# Tuning a minibinder against a GCN5 N-acetyltransferase

The target was a GCN5 N-acetyltransferase from Micromonosporaceae, possibly one domain of a larger protein.

Target sequence: MIHVRPATAADVPVIVDLLEDIERYYGNNAVLPDRASREQQAIALLFRPSPAAHVLLAVTDGHTAGLASYSLLWPAEGVTASLYLKELYIRDGYRRHGIGTRLLKHICAIAADNGYSRVEWTTDKNNPTADTFYAQLGAATNPDKTLYRVDGNTLTRLAQH

Starting binder, 80 residues: GKEEKFEEALKEAKEIAEEYEKKGYKPRHYLNKKKLDAMILLTKGDDYVVIEVKVKNGLLKFKMWSKNDPNLYEEIEEVD

Predicted structure:
């Protein structure tokens, strides 16, 4: 039986485990901060009264099978908010059991219950399995937007003055 | 200096954490002495309290927050 629930602060170790799995799944070879530092960062950003994001865990028989991470973006249509789904991840042994659909529907229910106007996310362009999954749920793409990024030395330089 | 001030603040943080442990909270400790950066996470069921002690840019910051109170405690002290 699949149970979706908000993460608690006691879940920080398993959240960090899942984030490591996500990094390895996408072949990221970047050097990560040490484990303790990553857990501290998760606590400081997620477990405070105004968190940077909210995390849902999908659990089956005491085992964490998946994670969804979302944040609010403001403004959105009608001076409402948009729910931005930053991460949706299912552990390898738990795929094809409807967990991804359960997490996404849970996110959509949160948005509807709060009067938010939409749920949004991005995906890699070369991911046809994910594209098929989202299209079957009725999700549409928005080709009219370009995502810009400033990071690293450019971020540091622009922050000076 | 700043290392001594950090250690004093960390000792205070640990004493506070002990009081929460008496109330049934479970602690997790994080410490990076090179960065003068420490955190104690206290959890009990769905509830939490965080104590953070950090020296950055010549300032010692001692902060506490809980699930329901963003400003449970805050103190900032210049350390050079």
């Amino acid at each position: 039986m699949i149970h979706v629930r908000p993460a608690t602060a006691a879940d920080v170790p398993v959240i960090v485990d899942l984030l490591e799995d996500i990094e390895r799944y996408y072949g990221n070879n970047a050097v990560l901060p040490d484990r303790a530092s990553r857990e501290q960062q998760a606590i400081a950003l997620l477990f405070r009264p105004s968190p940077a994001a909210h995390v849902l865990l999908a659990v089956t028989d005491g085992h964490t099978a998946g994670l969804a991470s979302y944040s609010l973006l403001w403004p959105a249509e009608g001076v409402t908010a948009s729910l931005y789904l930053k991460e949706l991840y299912i552990r390898d042994g738990y795929r094809r059991h409807g967990i991804g659909t359960r997490l996404l529907k849970h996110i959509c229910a949160i948005a509807a219950d709060n009067g938010y106007s939409r749920v949004e996310w991005t995906t890699d362009k070369n991911n046809p399995t994910a594209d098929t999954f989202y299209a079957q749920l009725g999700a549409a793409t928005n080709p009219d937007k370009t995502l810009y990024r400033v990071d690293g030395n450019t971020l540091t330089r622009l922050a000076q003055h | 200096g700043k290392e001594e001030k950090f250690e004093e603040a960390l000792k205070e943080a640990k004493e506070i954490a002990e009081e929460y442990e008496k109330k049934g909270y479970k602690p997790r400790h994080y410490l990076n002495k090179k960065k003068l950066d420490a955190m104690i996470l206290l959890t009990k069921g769905d509830d939490y309290v965080v104590i953070e002690v950090k020296v950055k840019n010549g300032l010692l910051k001692f902060k506490m927050w809980s699930k329901n109170d963003p400003n449970l405690y805050e103190e900032i002290e210049e350390v050079d």

The site on the target comprised two helical patches, Ala9 to Pro13 and Ala36 to Ala44, with loop residues Thr8, Phe47, Arg48 and Pro49 alongside. The binder met it mainly through side chains on its beta strands.

All structures and outcomes here were computed, with each change judged by a prediction of the interface rather than by experiment. Every substitution was made in the binder, and each candidate was compared with the parent, the best design up to that point.

## 1. Tyr48→Met + Lys67→Arg

Tyr48, on strand 3, packed against target Ala9, Phe47 and Arg48 and hydrogen-bonded to the Arg48 backbone. Loop residue Lys67 grazed target Pro49.

The candidate scored below the parent. Met48 kept only Ala9, while Arg67 brushed the target loop. Binder Trp65 lost its hydrogen bond and Val50 its packing, although Thr43 and Trp65 found new contacts. Methionine has neither ring nor hydroxyl, which probably loosened the hold on the loop.

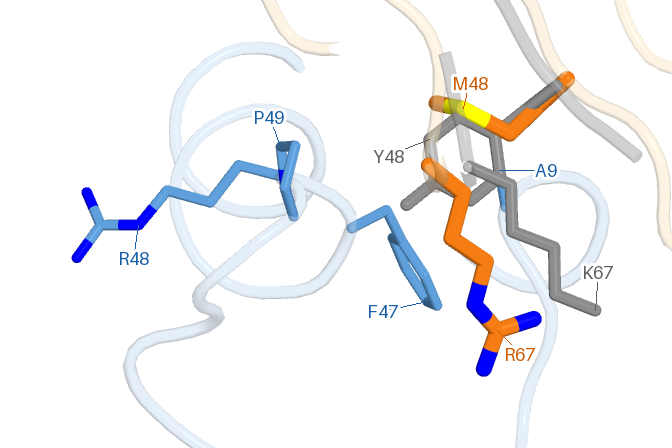
Tyr48→Met + Lys67→Arg near target Ala9, Phe47, Arg48 and Pro49, with old side chains gray, new ones orange and target residues blue. Each close-up shows one of several predicted models, with close polar atoms joined by dashes; some don't hold up in repeat predictions, and the text doesn't count them.

## 2. Arg28→Ala + Trp65→Phe

Arg28, on strand 1, rested on target Pro13. Trp65, on strand 4, packed against target Arg48 and hydrogen-bonded to the backbone of target Phe47.

This pair badly underperformed in silico, and the binder shifted on the target. Ala28 had no stable contact. Phe65 lay against target Arg48 and Pro49 but lacked tryptophan's hydrogen-bond donor. Either loss could have mattered.

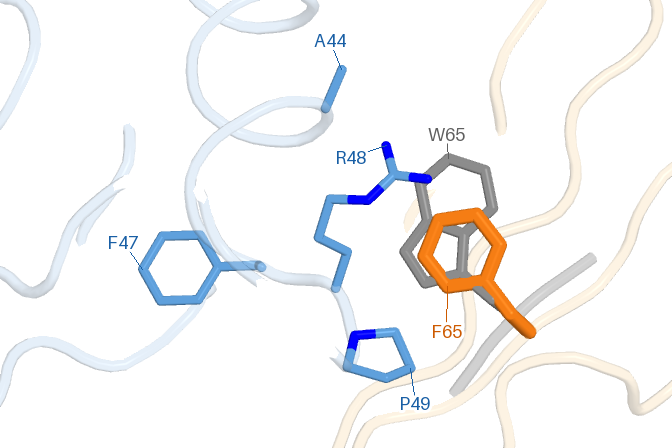
Trp65→Phe beside target Ala44, Phe47, Arg48 and Pro49.

## 3. Trp65→Leu + Ser66→Val

Trp65 was replaced again, along with its loop neighbor Ser66, which skimmed target Pro49.

Predicted binding diminished sharply. Leu65 packed against target Arg48 and Pro49, Val66 made no lasting contact, and binder Pro70 came off Pro49. As with phenylalanine, the backbone hydrogen bond was gone, hinting that hydrophobic bulk was not enough at position 65.

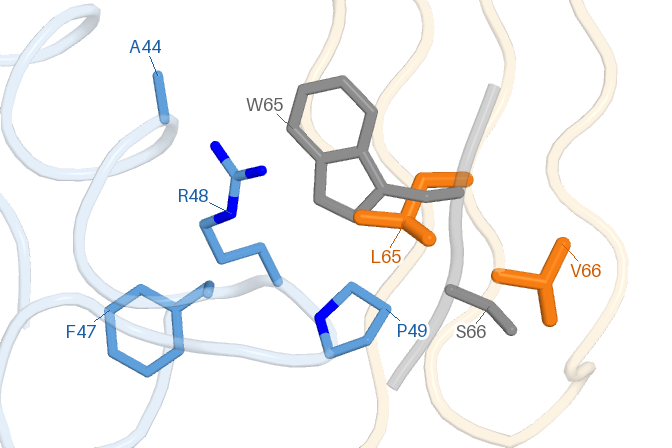
Trp65→Leu + Ser66→Val near target Ala44, Phe47, Arg48 and Pro49.

## 4. Arg28→His + Leu41→Val + Tyr48→Glu

Besides Arg28 on target Pro13 and Tyr48 at the target loop, this changed Leu41, which sat on strand 2 against target Ala9 and Ile43.

The score fell far below the parent's, and the binder could not be placed reliably. A shorter side chain and a new charge beside small, nonpolar Ala9 may both have spoiled the packing.

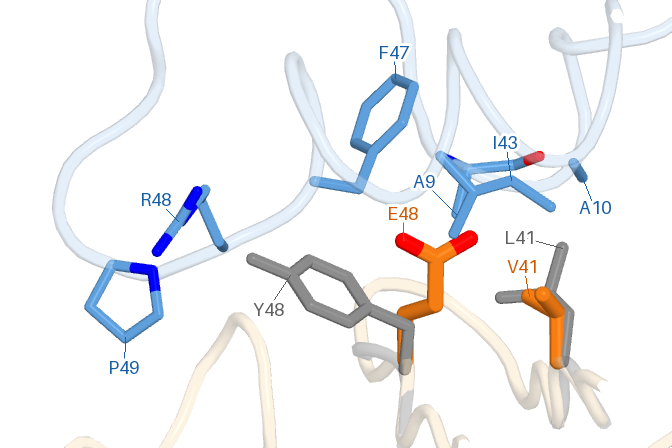
Tyr48→Glu + Leu41→Val, overlaid on the parent's pose, near target Ala9, Ile43, Phe47 and Arg48.

## 5. Arg28→Ser + Asp46→Pro

Arg28 lay against target Pro13, and loop residue Asp46 had a glancing contact with target Thr8.

The candidate underperformed in silico. Ser28 made no persistent contact, while Pro46 still grazed Thr8. The lost packing or proline's constraint on the loop might explain the decline.

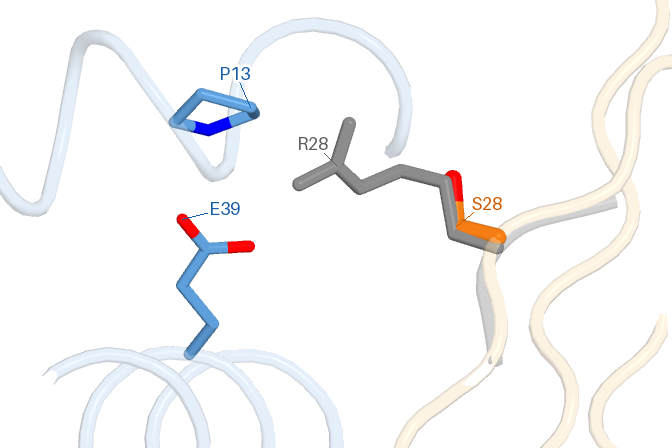
Arg28→Ser with target Pro13 and Glu39.

## 6. Glu15→Lys + Lys63→Asn

Neither Glu15, on helix 1, nor Lys63, on strand 4, had a stable contact with the target.

Together the substitutions were predicted to boost binding, and this candidate became the parent. The new residues also stayed clear of the target, so contacts did not explain the gain.

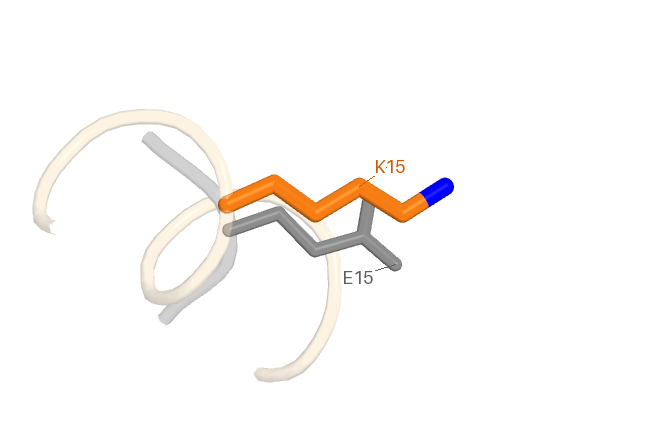
Glu15→Lys, with no target residue near enough to draw.

## 7. Asp46→Phe + Asp69→Ser

Both aspartates sat in loops, Asp46 brushing target Thr8 and Asp69 brushing target Pro49.

This candidate scored below the parent. Phe46 packed against Thr8, while Ser69 lost touch with the target. The added packing may have been worth less than the two acidic side chains it came at the expense of.

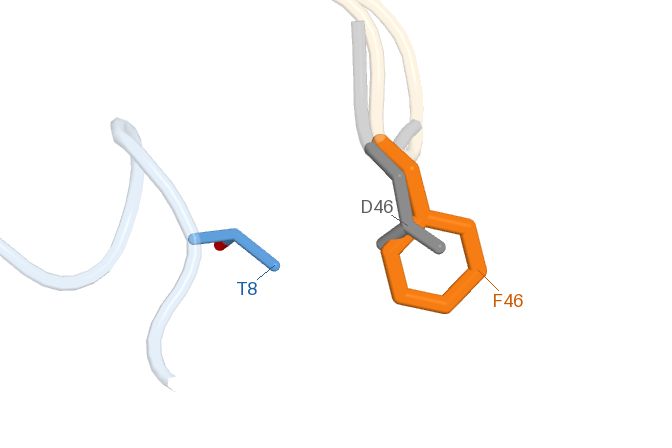
Asp46→Phe next to target Thr8.

## 8. Arg28→Trp + Leu41→Gln

Arg28 contacted target Pro13, and Leu41 spanned target Ala9 and Ile43.

Modelled binding dropped steeply, leaving no trustworthy pose. Glutamine's polar amide was plausibly a poor match for that hydrophobic patch, though the bulky tryptophan could have contributed.

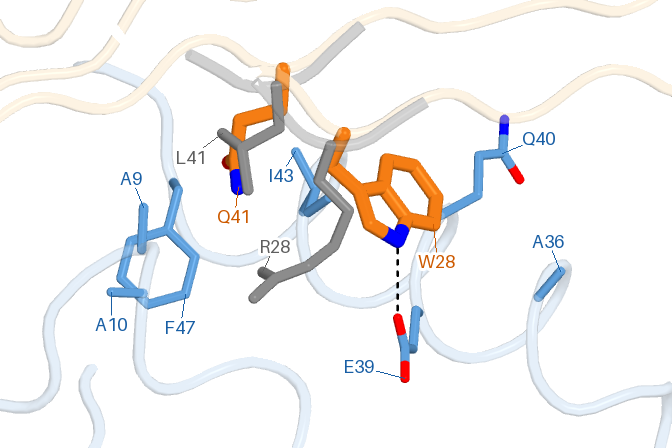
Arg28→Trp + Leu41→Gln near target Ala9, Glu39, Gln40, Ile43 and Phe47.

## 9. Ser66→Asn

Ser66, in the loop just after Trp65, made only light contact with target Pro49.

The substitution outperformed the parent in silico and was carried forward. Asn66 touched Pro49 just as lightly, but binder Tyr48 gained a hydrogen bond to the backbone of target Phe47. The benefit was probably indirect, perhaps a subtle reseating against the target loop.

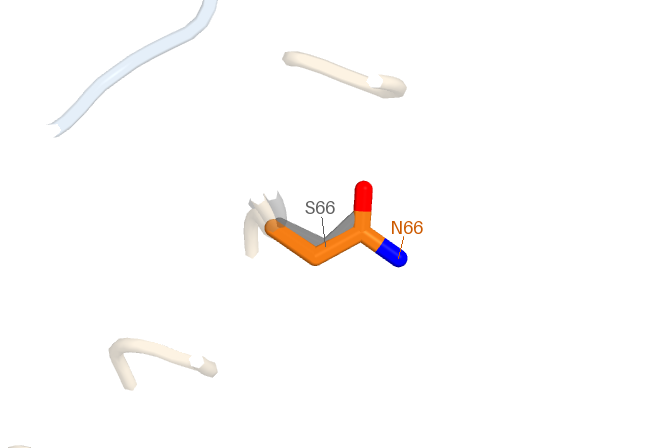
Ser66→Asn, with no target residue in drawing range.

## 10. Asn63→Arg + Glu75→Ile

Asn63, on strand 4, and Glu75, on strand 5, made no regular contact with the target.

The pair was predicted to diminish binding. Neither replacement engaged the target, leaving the cause unclear.

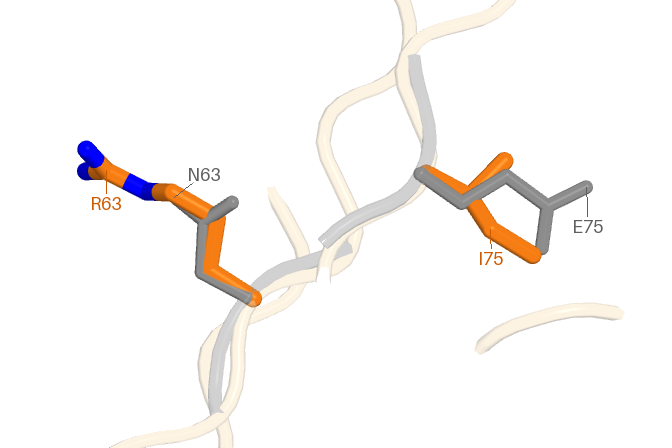
Asn63→Arg + Glu75→Ile, with no target residue close enough to show.

## 11. Asp37→His + Leu41→Val + Tyr48→Met

Asp37, on strand 2, hydrogen-bonded to target Gln40. Leu41 covered target Ala9 and Ile43, while Tyr48 packed on target Ala9, Phe47 and Arg48 and bonded to the loop backbone.

The candidate scored far below the parent, with no dependable placement on the target. Disturbing polar and hydrophobic contacts across the site at once was probably too much, and no single substitution could be blamed.

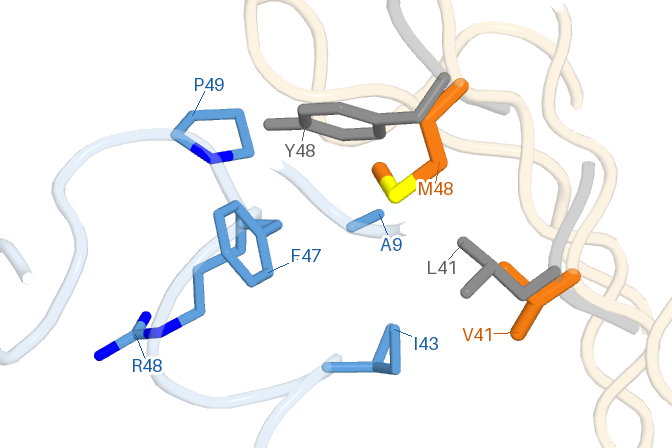
Tyr48→Met + Leu41→Val near target Ala9, Ile43, Phe47, Arg48 and Pro49.

## 12. Leu41→Met

Here the only change was to Leu41, the residue packed against target Ala9 and Ile43.

Methionine underperformed leucine in silico. It reached the same target residues, which suggested that shape mattered as well as hydrophobicity. Branched leucine may have filled the space more snugly than a flexible, linear chain.

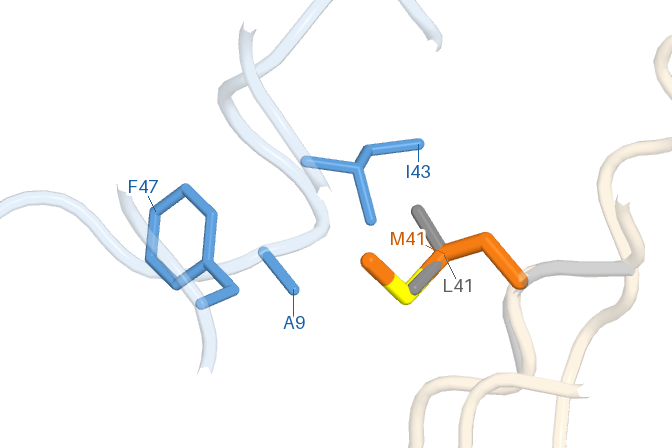
Leu41→Met with target Ala9, Ile43 and Phe47.

## 13. Leu41→Tyr + Asp69→Met

Leu41 sat on target Ala9 and Ile43, and Asp69 skimmed target Pro49.

A large loss of binding was predicted. Yet Tyr41 kept leucine's partners, added target Val12 and hydrogen-bonded to the Ala9 backbone, while Met69 still grazed Pro49. The ring may have been too large for the space, but the contacts alone did not account for the drop.

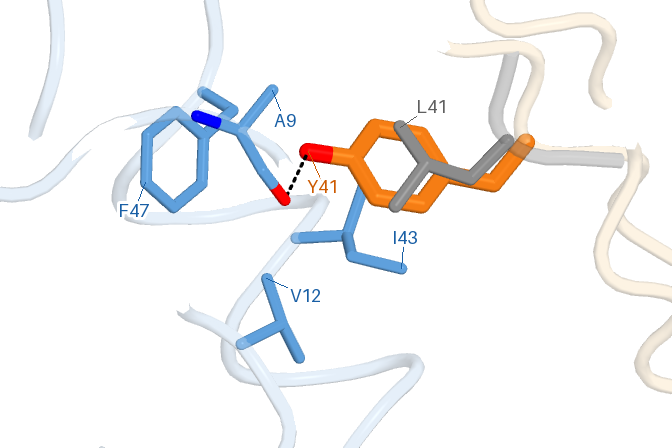
Leu41→Tyr among target Ala9, Val12, Ile43 and Phe47.

## 14. Asp37→Asn + Tyr73→Lys + Glu77→Ile

Asp37 formed a hydrogen bond with target Gln40. Tyr73 and Glu77, on strand 5, had no consistent target contact.

The trio scored above the parent and replaced it. Asn37 preserved the hydrogen bond, and the other two stayed off the interface. A neutral amide might have suited a region that includes acidic target Glu39, but the credit could not be divided among the three.

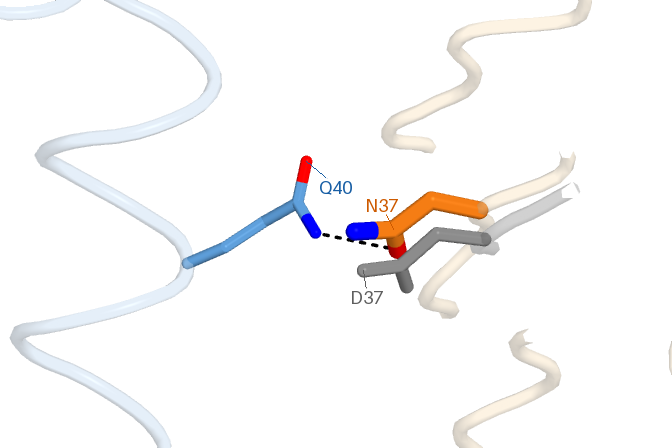
Asp37→Asn beside target Gln40.

## 15. Lys35→Glu + Trp65→Tyr + Glu75→Ile

Trp65 still packed on target Arg48 and bonded to the backbone of target Phe47. Loop residue Lys35 and strand residue Glu75 made no stable contact.

This combination underperformed in silico. Tyr65 retained both interactions, and the other replacements did not engage the target. The smaller ring may have fitted less well, although Glu75→Ile had also appeared in a lower-scoring candidate.

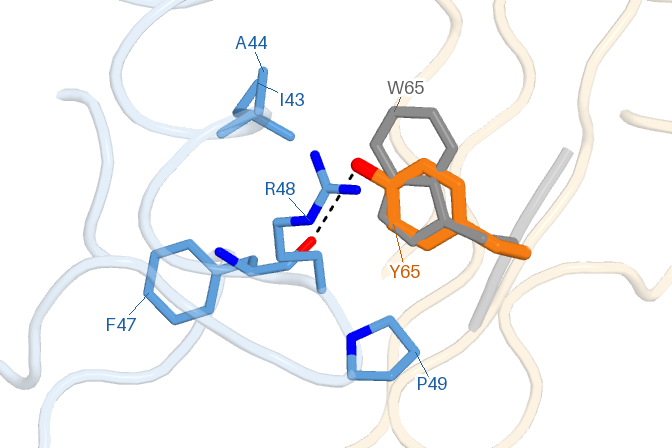
Trp65→Tyr near target Ile43, Ala44, Phe47, Arg48 and Pro49.

## 16. Arg28→Val + Tyr48→Asp + Asp69→Trp

By now Arg28 only brushed target Pro13 and Glu39. Tyr48 retained its packing and its bonds to the target loop backbone, and Asp69 grazed target Pro49.

The score landed far below the parent's. Val28 lost contact, Trp69 remained peripheral, and Asp48 reached only target Ala9. Losing tyrosine's hold on the loop was the likeliest cause.

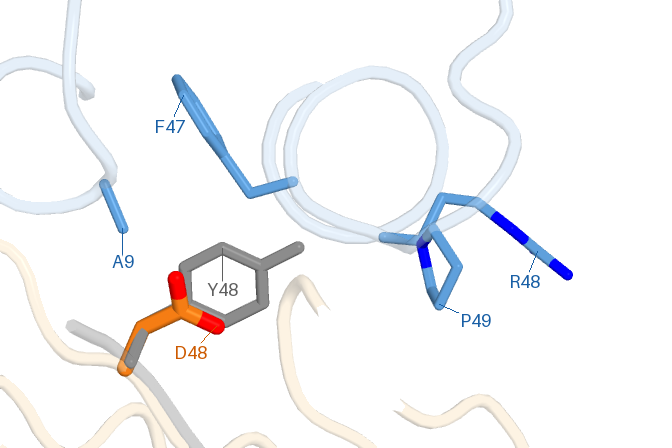
Tyr48→Asp with target Ala9, Phe47, Arg48 and Pro49.

## The final design

Candidate 14 was the best overall, carrying Glu15→Lys + Asp37→Asn + Lys63→Asn + Ser66→Asn + Tyr73→Lys + Glu77→Ile. It scored far above the starting binder, with a confidently predicted interface.

Final sequence: GKEEKFEEALKEAKKIAEEYEKKGYKPRHYLNKKKLNAMILLTKGDDYVVIEVKVKNGLLKFNMWNKNDPNLKEEIIEVD

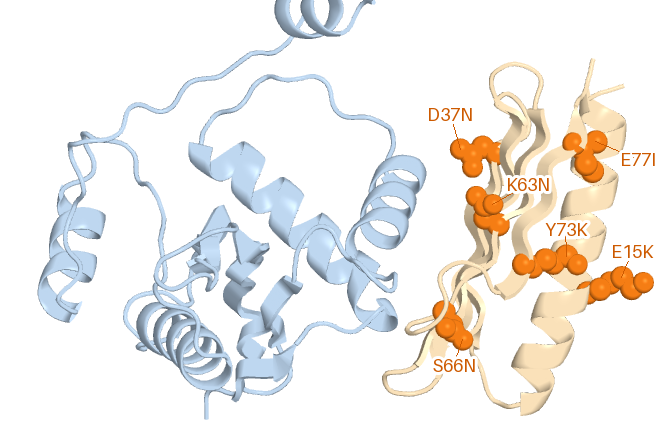
The final complex, with the target pale blue, the binder pale orange and side chains that differ from the start as orange spheres.

## What this target wants

At the target loop, the predictions favored aromatic side chains that can donate hydrogen bonds. Binder Tyr48 bonded to the backbone of target Phe47 and Arg48, and Trp65 to that of Phe47. Asparagine next door at binder position 66 scored above serine.

Against target Ala9 and Ile43, they favored a medium, branched hydrophobe, binder Leu41. Opposite target Gln40, the best design had a small hydrogen-bonding partner, Asn37.

Binder Tyr30 packed along the target helix from Ala36 to Ile43 and hydrogen-bonded to Glu39. Binder Met39 and Val50 helped cover target Ile43, Thr43 met target Ala9, and Pro70 met target Pro49. These positions were never varied, so their preferences remained untested.

The predictions argued against nonaromatic residues at binder position 48, side chains without a donor at 65, and smaller, larger or polar replacements at 41. Every candidate lacking Arg28 also scored lower. Most of this evidence came from combined substitutions, but the pattern favored preserving the central contacts and making conservative or peripheral changes around them.